The target is the cadmium resistance transcriptional regulatory protein CadC.

Target sequence: MKSKEAVQALSALAQESRLEVFRLLVRCGEEGLAAGQIAEQLDVPPATMSFHLKELTRAGLIEQRREGRSLIYTLDFKGMRSLLAYLTEDCCQGHPELCPPDYSKSDCRGSARSRGRKQKRM

Starting minibinder sequence: SAAFRRMFIRRQKRLVRYYRSGLPSASPEDRRALEELIAEMERLIDALEEIEREGDMGEEEVERREKRIYAEMVAVLFHMRQIAARMIARNQ

Backbone model:
């Protein structure tokens, strides 16, 4: 997952209602929930929930399937796996100061060699 | 694939070690929250390792278990990231 896509996914999760939707759908697993059920459980107005579901869908974090006449939302496994790989590979979770003392920041961005920030103070 | 899962397990263990190294620097509240999240990550890693050890599990069952475990990991990792950001702000 490229940094732009990762920022979009993290931004989608960085809003309270959208994070709650994501967590709810994790608990529901493959069964998922319809938009009305999600809105009811989280006590969020239907129009607001529809907007949040669109944002999460655009970010590749959730998807919908048809079950009869209902649209059921579930986690998007492909998008979720990609975000998980990015979070796992993101060195020090975006906080370099928490890295072990011998950890190179350049290793977090790929195989290119780097001298770090400034050589003179080292 | 089994190769990917083994690599992924190794990376998650490294990430847990990273967060555990930050515990001494955490406030009592953050330390308690991180310890709970680390324990959750360790249980999820163990669940992935169990898939590795169960030789007669079908491909569909493997995928179903992995999908659930990965979903739980995303939620845990996002929470851990929120706490890390808070810890950095305090050490400011």
């Amino acid at each position: 997952m490229k940094s732009k896509e990762a920022v979009q996914a993290l931004s989608a999760l960085a809003q309270e209602s959208r994070l709650e939707v994501f967590r709810l759908l994790v608990r529901c697993g493959e069964e998922g929930l319809a938009a009305g059920q999600i809105a009811e459980q989280l006590d969020v107005p239907p129009a607001t929930m529809s907007f949040h579901l669109k944002e999460l869908t655009r970010a590749g974090l959730i998807e919908q399937r048809r079950e009869g006449r209902s649209l059921i939302y579930t986690l998007d496994f492909k998008g979720m796996r990609s975000l998980l790989a990015y979070l796992t590979e993101d060195c020090c979770q975006g906080h370099p100061e928490l890295c072990p003392p011998d950890y190179s920041k350049s290793d977090c961005r790929g195989s290119a060699r780097s001298r770090g920030r400034k050589q003179k103070r080292m | 694939s089994a190769a990917f899962r083994r690599m992924f397990i190794r990376r998650q263990k490294r990430l847990v070690r990273y967060y555990r190294s930050g515990l001494p620097s955490a406030s009592p509240e953050d330390r308690r929250a991180l310890e709970e999240l680390i324990a959750e990550m360790e249980r999820l890693i163990d669940a992935l390792e169990e898939i590795e050890r169960e030789g007669d599990m079908g491909e569909e069952e493997v995928e179903r278990r992995e999908k659930r475990i990965y979903a739980e990991m995303v939620a845990v990792l996002f929470h851990m990231r929120q706490i890390a950001a808070r810890m950095i702000a305090r050490n400011q």

All structures and outcomes here come from computation, not from measurement.

What does R64E+L77E, in the binder's third helix, do to the starting design? Predicted affinity decreases sharply. Originally, binder Arg64 grazes target Glu30 and binder Leu77 rests on target Leu87, but with two glutamates the model cannot place the binder reliably. A charge in the leucine contact is a plausible cause, though this candidate cannot separate the swaps.

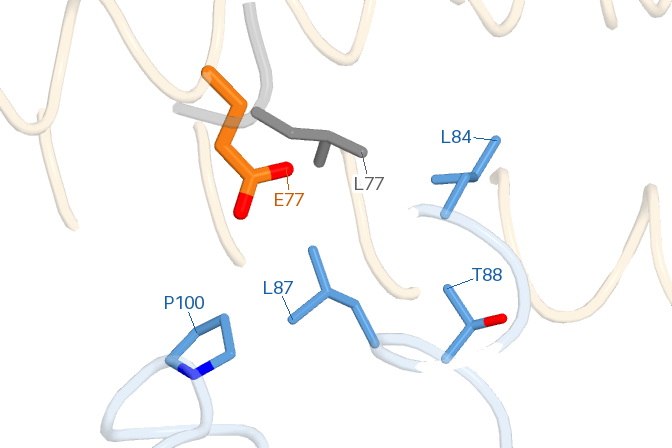
L77E is shown with the old side chain in gray, the new one in orange, and target Leu84, Leu87 and Thr88 in blue. Each close-up shows one of several predicted models, with close polar atoms joined by dashes; the discussion ignores those that don't recur across predictions.

How does the opposite charge, L77K, fare alone? This candidate is far less likely to bind than the start, by the model. With the leucine that met target Leu87 replaced, no dependable complex emerges. Both charged variants fare badly, suggesting that position 77 needs a nonpolar side chain.

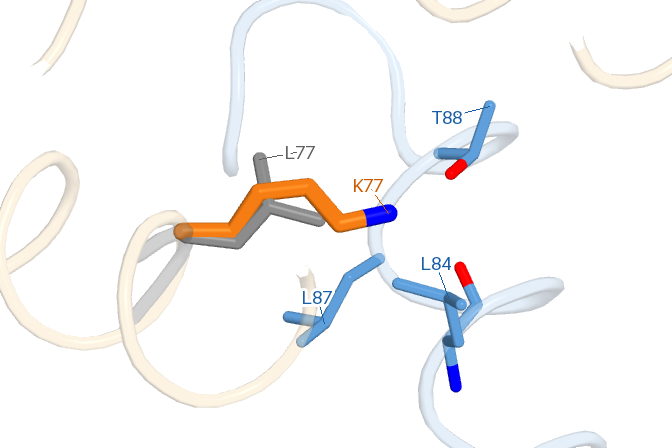
L77K is laid onto the starting design's pose beside target Leu84, Leu87 and Thr88.

What follows when A71G removes a methyl group from the third helix? Predicted affinity increases, and this candidate becomes the current lead. Binder Ala71 sits against target Val26 and Met80, whereas glycine only brushes them and Phe22. Binder Tyr70 gains target Met80, while binder Ile88 loses target Glu97. Glycine usually costs helix stability, but here it may ease a tight fit.

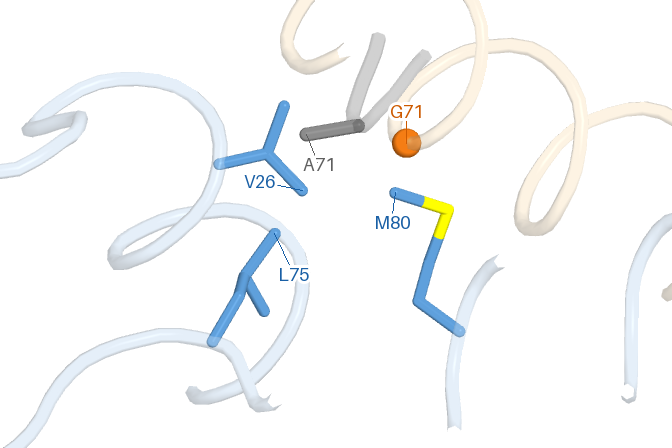
A71G is shown near target Val26, Leu75 and Met80.

Does an aromatic ring, G71Y, suit the same spot? No: predicted affinity falls far below that of the current lead. Glycine lies lightly against target Phe22, Val26 and Met80, and the tyrosine version has no reliable placement. These neighbors are hydrophobic, but they probably leave too little room for a ring.

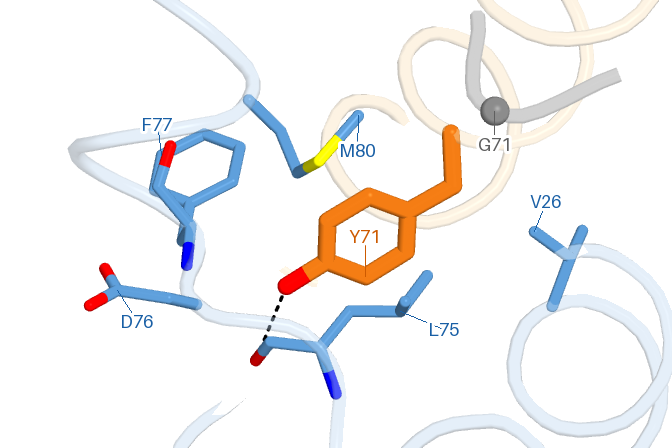
G71Y is shown among target Val26, Leu75, Phe77 and Met80.

What is the effect of exchanging two third-helix arginines through R68K+R81N? The model makes binding much less likely. Binder Lys68 skims target Val26 and Arg27, as the arginine does. Binder Arg81 touches target Leu10 and forms a salt bridge with target Asp90, while the shorter Asn81 instead hydrogen-bonds to target His95, and the binder shifts. Position 81 is the likelier cause because its contacts change more, but neither swap is tested alone.

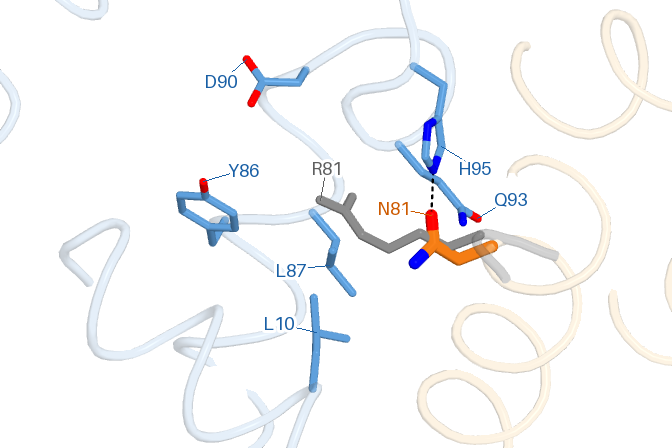
R81N is shown with target Leu10, Asp90, Gln93 and His95.

Does removing a hydroxyl from the first helix with Y18F matter? Predicted affinity is essentially unchanged, so the swap is not kept. Binder Tyr18 contacts target Leu98, and phenylalanine also reaches target Cys92, Gln93 and Cys99. The hydroxyl seems dispensable, and the extra contacts bring no clear benefit.

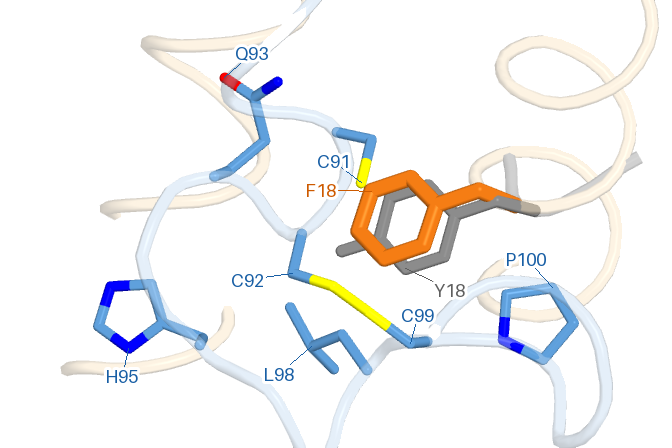
Y18F is shown beside target Cys92, Gln93, Leu98 and Cys99.

How about enlarging another first-helix ring with F8W? By the model, the candidate is less likely to bind. Phenylalanine and tryptophan both lie against target Leu84 and Thr88, so the contacts do not explain the loss. The bulkier ring may simply fit less comfortably.

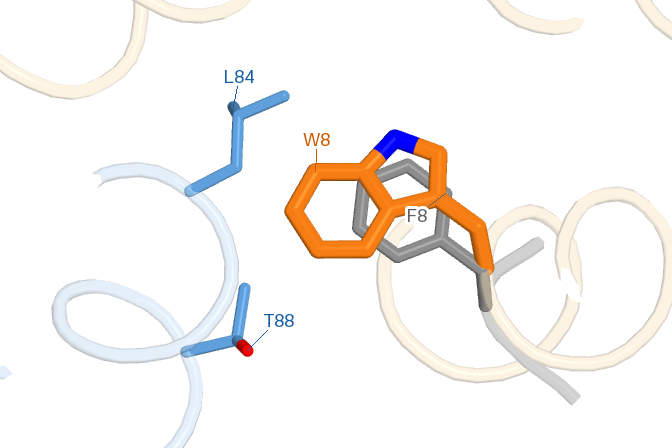
F8W is shown against target Leu84 and Thr88.

What happens with G71K+I88V, both in the third helix? There is a large decrease in predicted affinity. In the current lead, binder Gly71 grazes target Phe22, Val26 and Met80, and binder Ile88 meets target His95 and Leu98. The candidate yields no trustworthy arrangement. A long, charged lysine probably suits the cramped nonpolar site poorly, although the smaller valine could contribute.

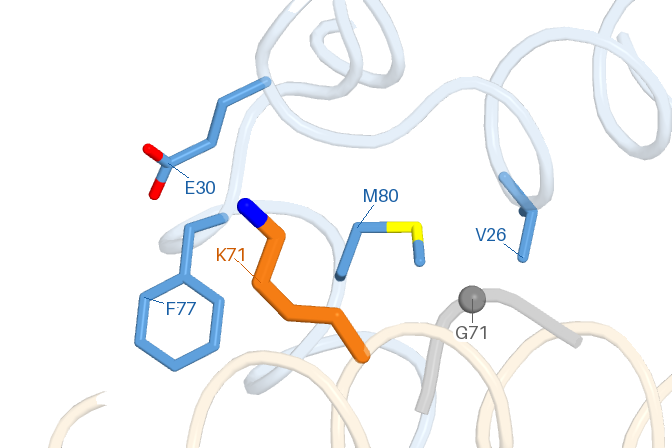
G71K is shown near target Val26, Glu30, Phe77 and Met80.

Can an amide stand in for a third-helix ring, as in F78N? Predicted affinity drops steeply. Binder Phe78 nestles among target Leu10, Leu13, Ala14 and Leu19, and with asparagine the model finds no convincing docking. A small polar side chain presumably cannot cover this greasy patch or offset the cost of shedding its water.

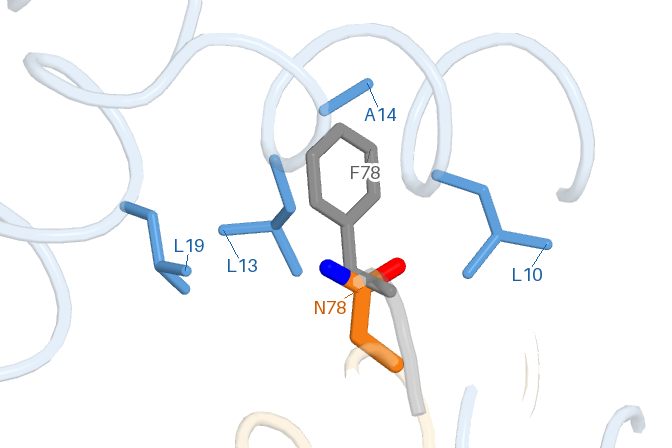
F78N is shown among target Leu10, Leu13, Ala14 and Leu19.

What comes of adding bulk to the third helix with A75I? Binding becomes far more likely by the model, and the current lead now carries A71G+A75I. Binder Ala75 touches target Arg23, while isoleucine also reaches target Phe22, plausibly filling spare hydrophobic space. The binder shifts, bringing its Phe4 onto target Arg81 and its Leu15 onto target Gln93, and its Arg11 hydrogen-bonds to the backbone of target Ala85. The salt bridge from binder Arg81 to target Asp90 disappears, so that pairing appears not to be essential.

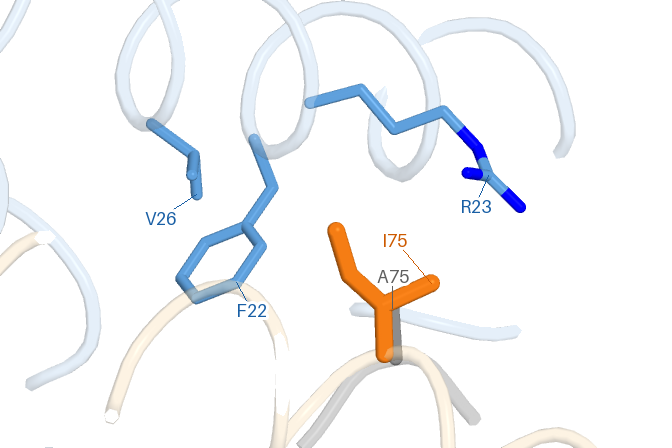
A75I is shown with target Phe22, Arg23 and Val26.

In this new arrangement, how does G71W perform? Predicted affinity decreases greatly. Tryptophan presses on target Phe22, Val26, Leu75 and Met80, which glycine only skims, and adds Asp76 and Phe77. However, binder Phe4 and Arg11 lose their new contacts, and binder Glu66 leaves target Phe77. The ring probably acts as a wedge, gaining local contacts at the expense of the overall fit.

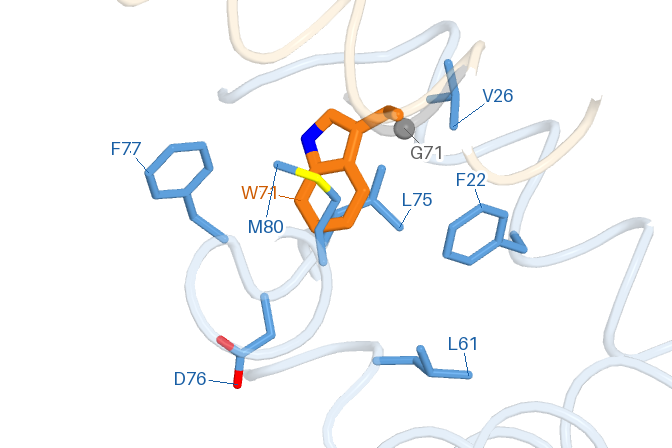
G71W is shown among target Phe22, Val26, Leu75, Asp76, Phe77 and Met80.

Where does F4W+R14H, in the first helix, rank? It is about level in predicted affinity, and the current lead stays. Binder Trp4 touches target Ala85, where Phe4 touches target Arg81. Binder Arg14 brushes target Tyr103 and Asp107, and histidine brushes only the tyrosine. Binder Arg11 also loses its hydrogen bond to target Ala85. These changes may be minor or may cancel out.

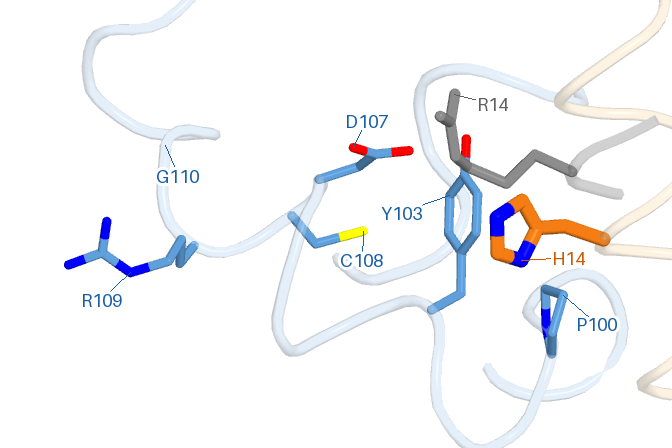
R14H is shown near target Pro100, Tyr103 and Asp107.

Does K67R, which preserves a positive charge in the third helix, make a difference? The model finds binding about as likely as before, and lysine remains. Both side chains hydrogen-bond to the backbone of target Leu75 and lean on target Phe77, though arginine trades packing against Leu75 for target Glu30. Either long, basic residue seems able to do this job.

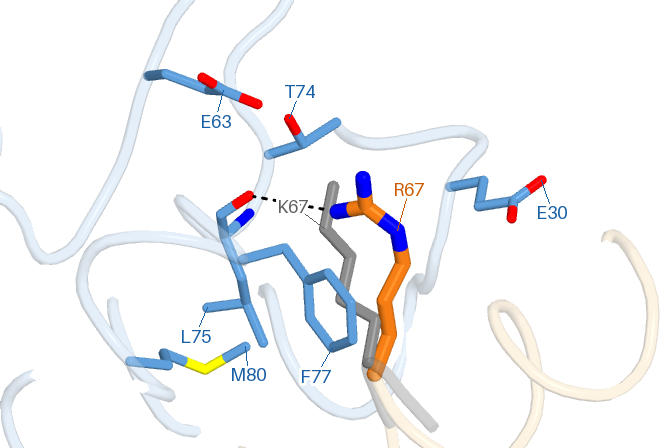
K67R is shown beside target Glu30, Leu75 and Phe77.

What results from pairing F8L+Y18F in the first helix? Predicted affinity increases, and both swaps join the current lead. Binder Leu8 keeps phenylalanine's contact with target Leu84. Binder Tyr18 touches target Cys91, Cys92 and Cys99, while Phe18 gives up Cys91 and adds target Gln93, Leu98 and Tyr103. Hydrogen bonds also appear from binder Arg11 to target Thr88 and from the backbone of binder Arg14 to target Tyr103. Smaller side chains may let this helix settle better. Y18F alone is neutral on an earlier design, but the pose has since shifted, so neither swap can take sole credit.

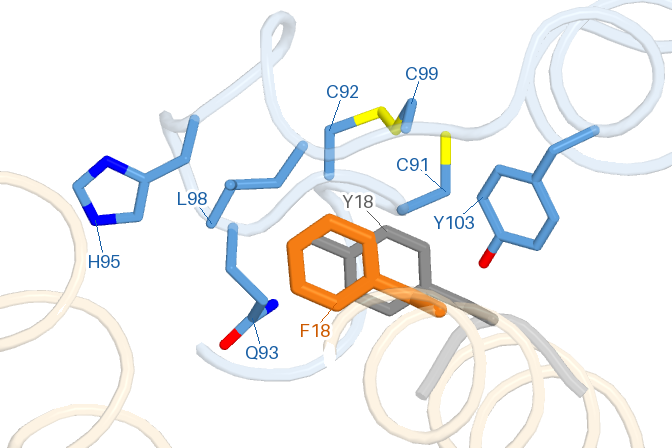
Y18F is shown with target Cys92, Gln93, Leu98, Cys99 and Tyr103.

How does a charge near the end of the third helix, I88R, affect things? Predicted affinity holds steady, and the swap is left out. Binder Ile88 contacts target His95, Glu97 and Leu98, whereas arginine retains only His95, and binder Phe18 loses target Tyr103. This suggests that the packing around position 88 contributes little.

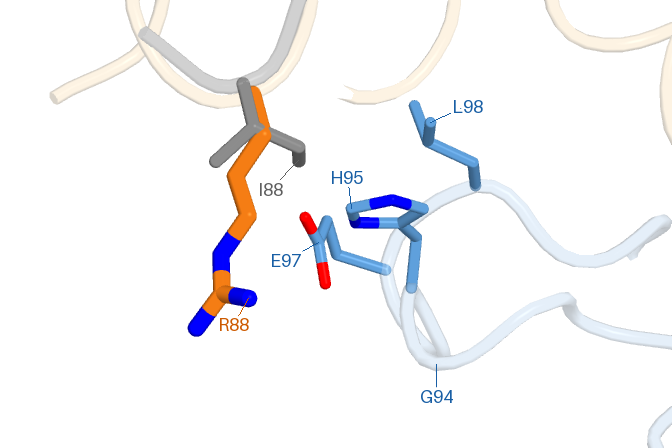
I88R is shown near target His95, Glu97 and Leu98.

And what does R14F+F18Y do in the first helix? The candidate is about as likely to bind, by the model, so the current lead stands. Binder Phe14 lacks arginine's hydrogen bonds to target Thr88, Tyr103 and Asp107, but still lies against target Cys91, Tyr103 and Asp107 and adds Cys108. Binder Tyr18 loses target Tyr103 while gaining a hydrogen bond to the backbone of target Cys92. Gains and losses may balance.

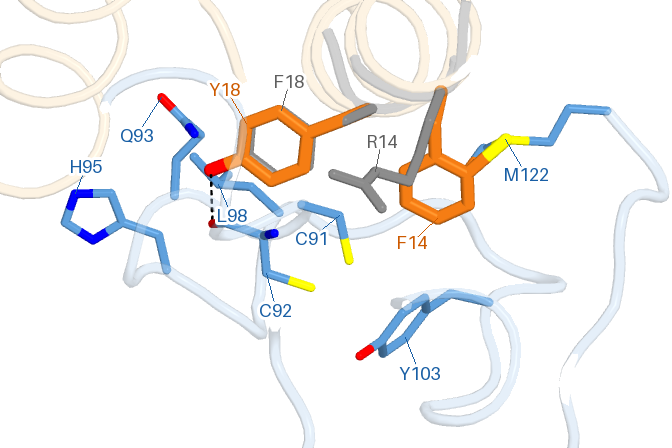
R14F+F18Y is shown with target Cys91, Cys92, Gln93, Leu98 and Tyr103.

The best design overall carries F8L+Y18F+A71G+A75I, and its predicted affinity is far above that of the start.

Final sequence: SAAFRRMLIRRQKRLVRFYRSGLPSASPEDRRALEELIAEMERLIDALEEIEREGDMGEEEVERREKRIYGEMVIVLFHMRQIAARMIARNQ

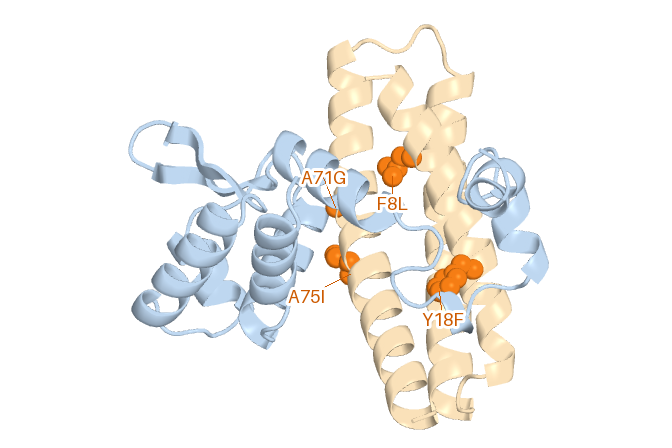
The whole final complex is shown with the target in pale blue, the binder in pale orange, and side chains that differ from the start as orange spheres.

Against CadC, the predictions favor a closely fitted nonpolar face on the binder's third helix. That means tiny Gly71 opposite target Val26 and Met80, branched Ile75 against target Phe22 and Arg23, aliphatic Leu77 on target Leu87, and aromatic Phe78 on the patch around target Leu13 and Leu19. Binder Arg81 also looks worth retaining, though the evidence comes from a paired swap.

In the first helix, they favor binder Leu8 on target Leu84 together with binder Phe18 near target Cys92 and Leu98. Binder positions 4, 14, 67 and 88 tolerate at least some substitution. The changes to avoid, by the model, are bulk at binder position 71, charge at 77, a small polar residue at 78 and tryptophan at 8.